The target was the COR domain of the probable serine/threonine-protein kinase roco6 from Dictyostelium discoideum.

Target sequence: PELYLKLEKLIIKKRSTLVPPVLTWQSFSQMVLSNLDFHDEIHVKVATKALVPLGSISFFDEPGLDQYVFLDPQWLTGVFSSIITTKHKFIKDGVLKKSDLYQIWKPPHFIEDEGLHSLLINLLERFELMFPLDS

Starting minibinder: RPFEELSPEEQAEVDENEWFTIGQGPNLTPRQQSATLARALGKFLAFQGVSAEKLEIHRRASARAIAGELPVDDLLATARRAFAPR

All structures and binding outcomes here were predicted by computer, not measured.

Trial 1, E18→R/W19→K, was predicted to strengthen binding greatly. The binder's strand slipped by one residue, and K19 took over E18's place against target V95, K97 and L133. R18 paired with the backbone of target K98 and formed a salt bridge to target E125, formerly W19's hydrogen-bond partner. The new register may have helped, though neither edit was isolated. This became the working design.

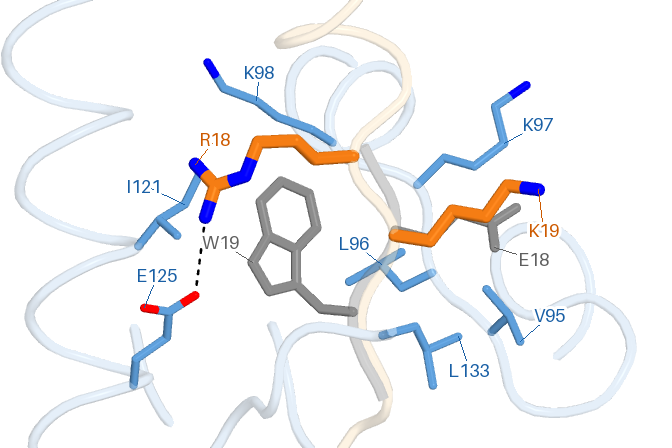
W19→K and E18→R near target V95, K98, E125 and L133, with old side chains gray, new ones orange and target residues blue. Each close-up shows one of several predicted models, with close polar atoms joined by dashes; the text goes by what most predictions agree on, which may be fewer bonds.

Trial 2, E16→L/A40→S, left predicted affinity about the same. L16 rested on target S99. S40 kept alanine's contacts with target F80 and L129 and added hydrogen bonds to the target backbone at F127–L129, which perhaps only repaid the cost of burying a hydroxyl. Neither edit was kept.

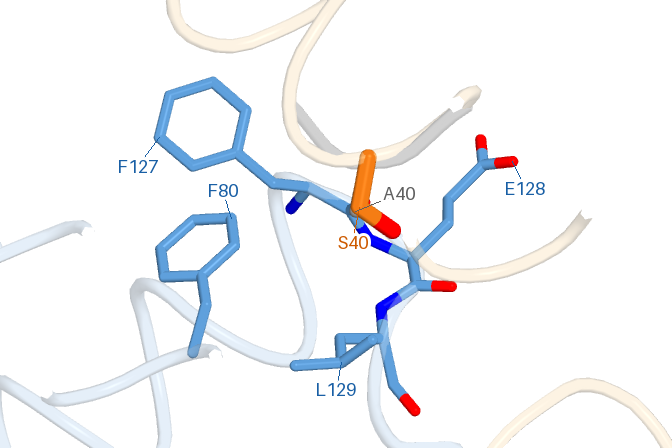
A40→S beside target F80, F127, E128 and L129.

Trial 3, K19→W/I22→L, performed on a par with the working design in silico and was set aside. The pose shifted, returning W19 to the pocket around target I121, M130 and P132, while residue 22 left target I83, I84 and I91 for L129 and F131. Tryptophan at 19 therefore did not seem harmful in itself.

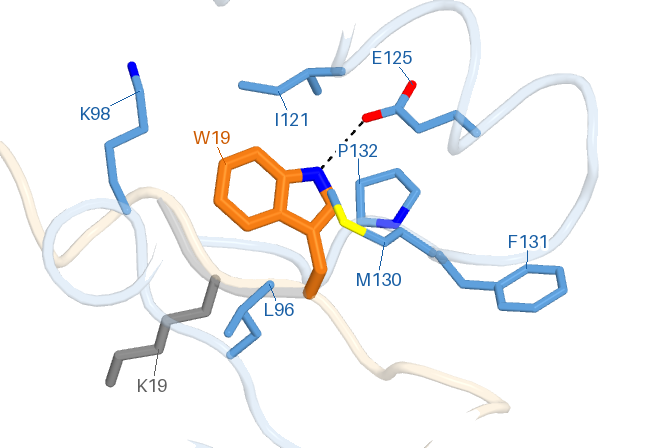
K19→W among target I121, E125, M130 and P132.

With R18→S/Q48→V in trial 4, predicted affinity decreased, and the pair was dropped. Serine lost the salt bridge to target E125. Q48 had hydrogen-bonded to target S58 and the backbone of V52 and I57; valine, lacking an amide, lay against target F60 and L76 in a shifted pose. Either polar loss could have been responsible.

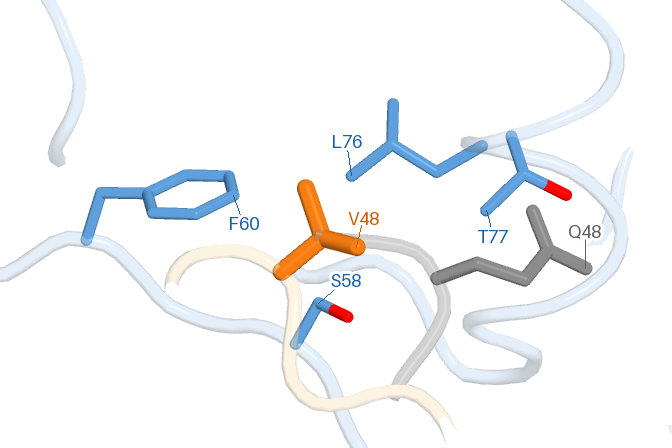
Q48→V near target S58, F60 and L76, with the old binder laid onto the new pose.

Trial 5, E16→F/F47→R, made no appreciable difference to predicted binding and was not kept. F16 touched target S99 without the former backbone bond. R47 still lay on target F60 and F127 and formed a salt bridge to E62, a gain possibly offset by repulsion from target R126.

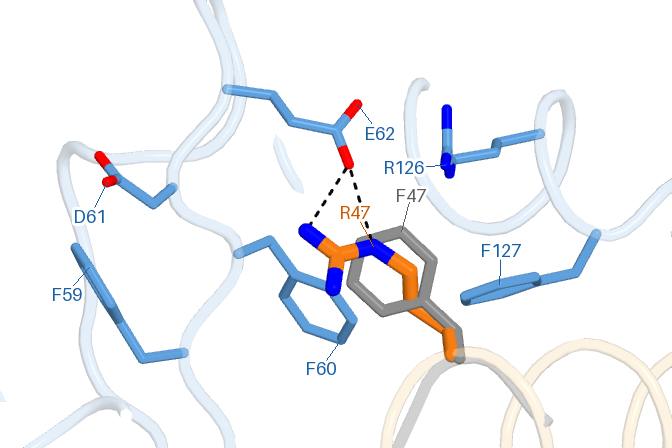
F47→R with target F60, E62, R126 and F127.

Trial 6, Q24→R/L28→K, was expected to enhance affinity. R24 preserved glutamine's contact with target F131 and added a salt bridge to target E128, whereas residue 28 made no lasting contact before or after. The new charge pair was the likelier cause, although it was not tested alone. Both edits entered the working design.

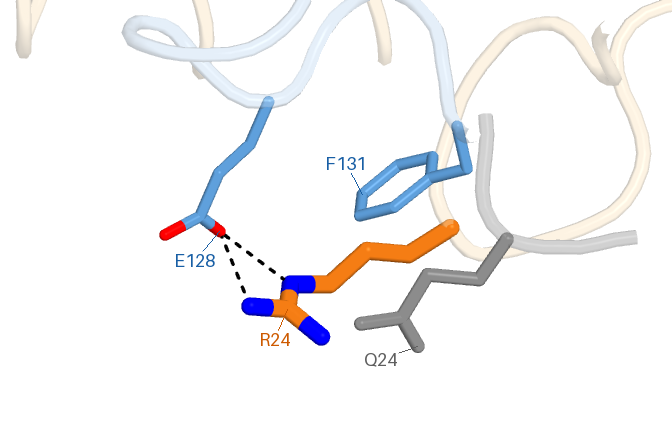
Q24→R beside target E128 and F131.

In trial 7, K19→L/F83→L, predicted affinity held level. L19 reproduced lysine's contacts with target V95, K97 and L133, suggesting that this site needed no charge. Residue 83 stayed on target P73 and exchanged target G55 for Q74. The working design was unchanged.

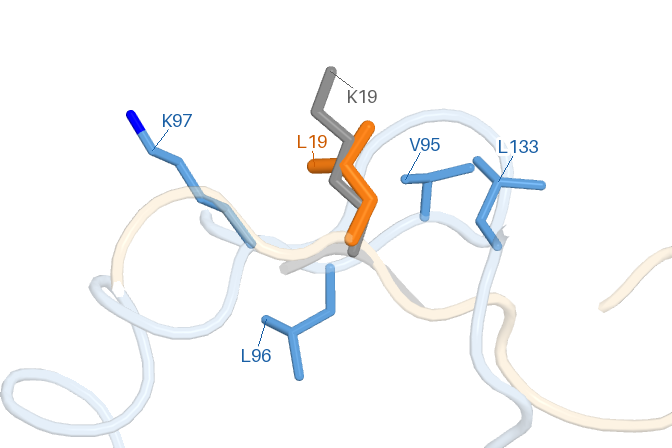
K19→L against target V95, K97 and L133.

Trial 8, K19→L/L76→V, outperformed the working design in silico and replaced it. L19 again matched lysine's contacts, while the shorter V76 kept target S81 and lost T77. Comparison with trial 7 suggested that V76 helped or that L83 had masked a benefit of L19. The contacts did not explain the gain.

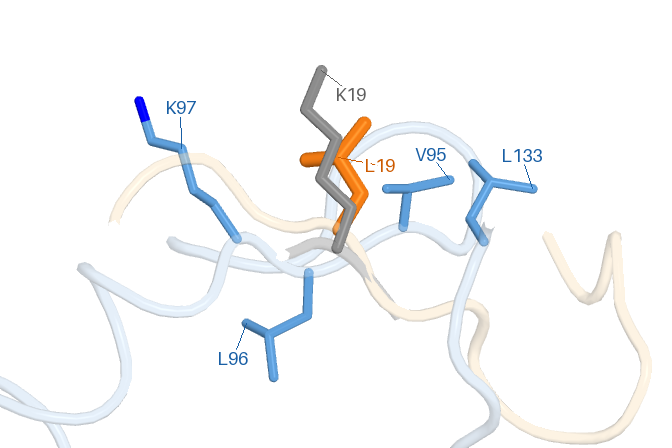
K19→L alongside target V95, L96, K97 and L133.

Trial 9, G23→Y/K43→L, was predicted to bind far worse and was discarded. G23 had paired with the backbone of target L129; tyrosine lost that bond and met target I84 instead. L43 stayed against target F127 and E128 but could not form lysine's salt bridge. Bulk at the strand's end, the missing charge, or both may have been costly.

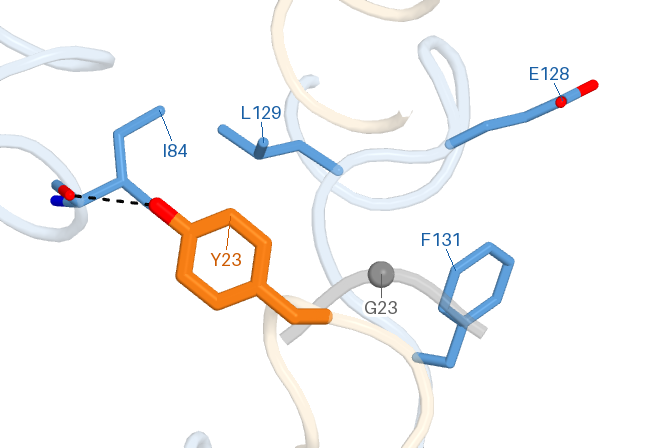
G23→Y near target I84, E128, L129 and F131.

Trial 10, E16→L/R18→E, was predicted to bind about as well as the working design, which stayed in place. L16 added contacts with target S99 and Y102, and E18 turned a like-charge approach to target K98 into a salt bridge. These favorable-looking changes brought no evident benefit.

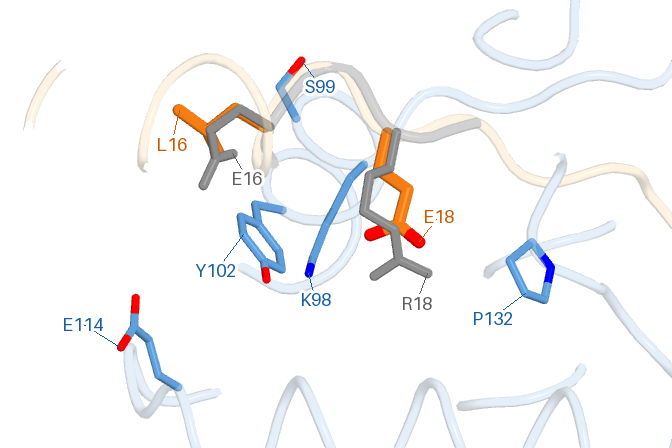
R18→E and E16→L near target K98, S99 and Y102.

For trial 11, G23→S/Q48→L, predicted affinity decreased sharply, and both edits were dropped. S23 retained the backbone bond to target L129 and added a hydrogen bond to the backbone of E128. L48 lost glutamine's bonds to target V52, I57 and S58 and touched P73 instead. As in trial 4, the missing amide was a plausible cause, though serine may also have strained the loop.

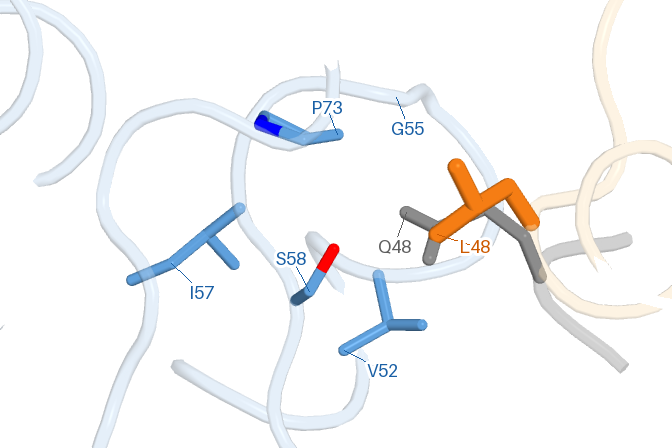
Q48→L among target V52, I57, S58 and P73.

Trial 12, F20→W/F44→L, was neutral in silico and was not carried forward. W20 occupied the same pocket as F20, around target I121, M130 and P132, and added a hydrogen bond to E125. L44 held target F60, F80 and F127 but no longer reached L76 or T77. A gain may have cancelled a loss, or both edits were simply tolerated.

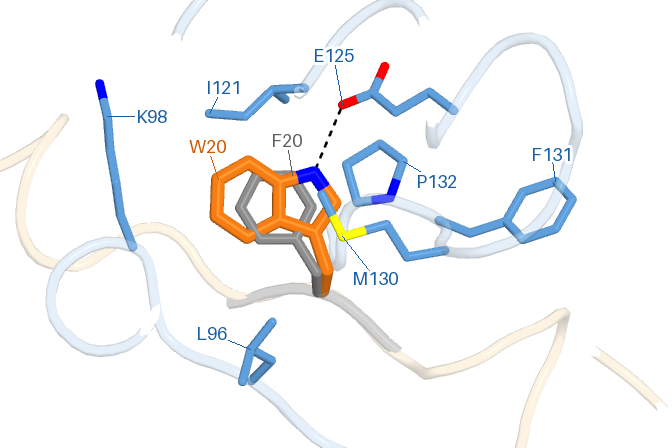
F20→W among target I121, E125, M130 and P132.

Trial 13, R24→N/K28→D, was expected to reduce affinity and was rejected. The pose shifted, and residue 24 gave up its salt bridge to target E128 to lie by target H88 and I91. D28 lost the contact that K28 had by then formed with target D93, possibly through repulsion between the acids.

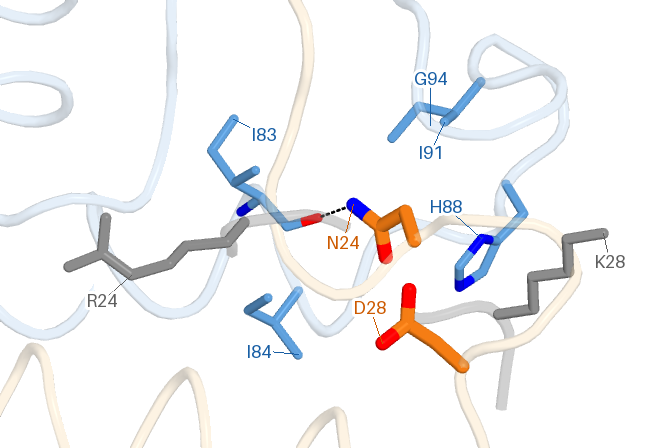
R24→N and K28→D with target I83, H88, I91 and G94, the old binder laid onto the new pose.

After N17→E/R18→D in trial 14, predicted binding was essentially unchanged. E17 added hydrogen bonds to target S99. D18 formed a salt bridge to target K98 while binder D15 lost its own, so one acid apparently just replaced another. Neither edit was adopted.

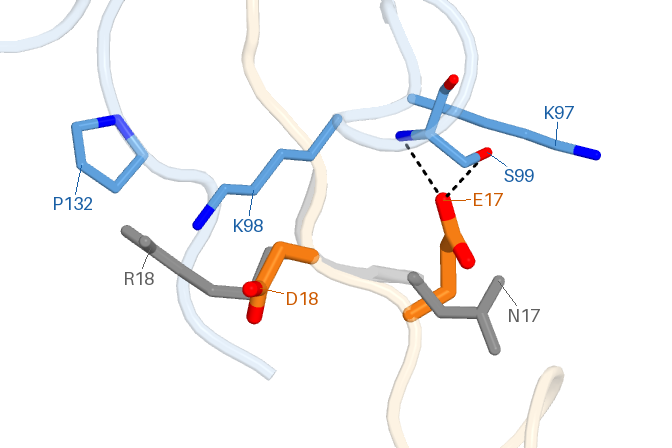
R18→D and N17→E beside target K97, K98 and S99.

Trial 15, R24→W/F44→I, was predicted to weaken binding greatly and was discarded. In a shifted pose, W24 left target E128 for I83, I84 and L129, and binder G23 lost its backbone pairing. I44 kept target F80 and F127 but lost F60, L76 and T77. Since leucine had been tolerated at 44 alongside W20, the loss of R24 or isoleucine's branching near the backbone seemed likelier causes than the missing ring alone.

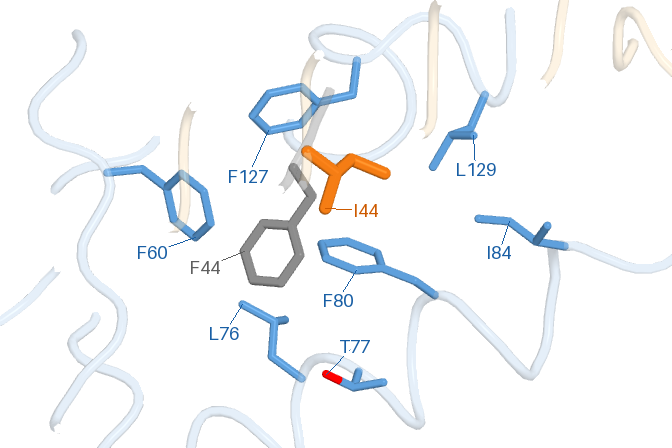
F44→I among target F60, L76, T77, F80 and F127.

Trial 16, L19→M/T21→V, underperformed in silico and was not kept. The strand slipped toward its starting register, with M19 entering the site F20 had held by target M130 and P132. Residue 21 switched backbone partners from target F131 to G94, and binder D15 lost its salt bridge to target K98. The new side chains may have favored a less suitable alignment.

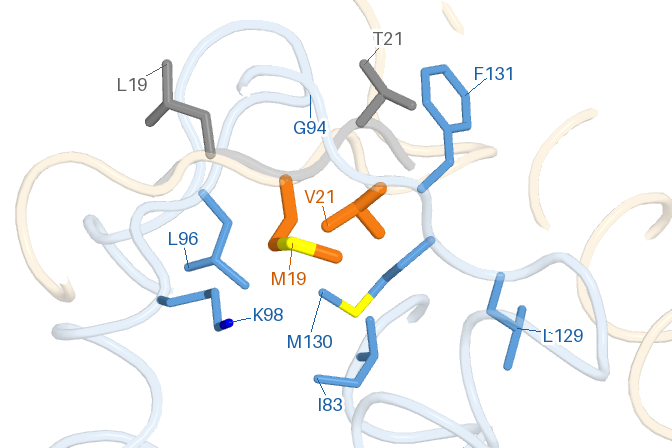
L19→M and T21→V near target G94, L96, M130 and F131.

The best design overall came from trial 8. It carried E18→R/W19→L/Q24→R/L28→K/L76→V relative to the start and was predicted to bind far better, with a confidently modelled interface.

Final sequence: RPFEELSPEEQAEVDENRLFTIGRGPNKTPRQQSATLARALGKFLAFQGVSAEKLEIHRRASARAIAGELPVDDLVATARRAFAPR

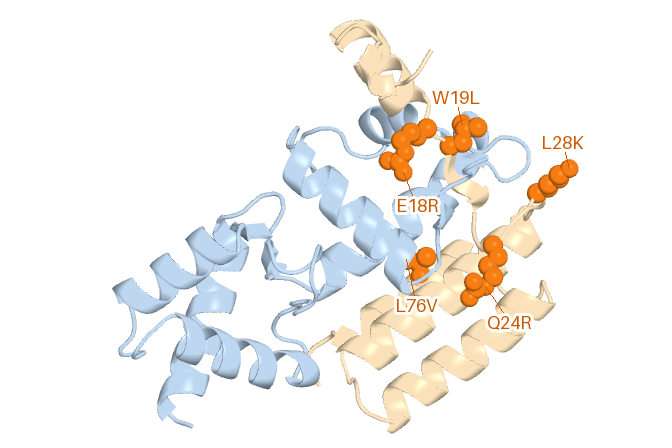
The final complex, with the target pale blue, the binder pale orange and side chains that differ from the start as orange spheres.

The predictions favored a binder whose residues 18–23 paired with the target backbone. Along that stretch, leucine or lysine at 19 lay on target V95 and L133, an aromatic at 20 filled the pocket by target I121 and M130, and I22 met target I84 and I91. Binder R24 and K43 supplied positive charges for target E128. On the binder's second helix, hydrophobic L37, L41, F44 and F47 covered the patch around target F60, F80 and F127, while the amide of binder Q48 bonded to target S58 and the nearby backbone.

Binder positions 16–18 accepted varied side chains, and extra polar contacts at 40 or 47 brought no predicted gain. Although the edits came in pairs, the predictions argued against a hydrophobic residue at 48, anything larger than glycine at 23, removing the positive charge at 24 or 43, and combining M19 with V21.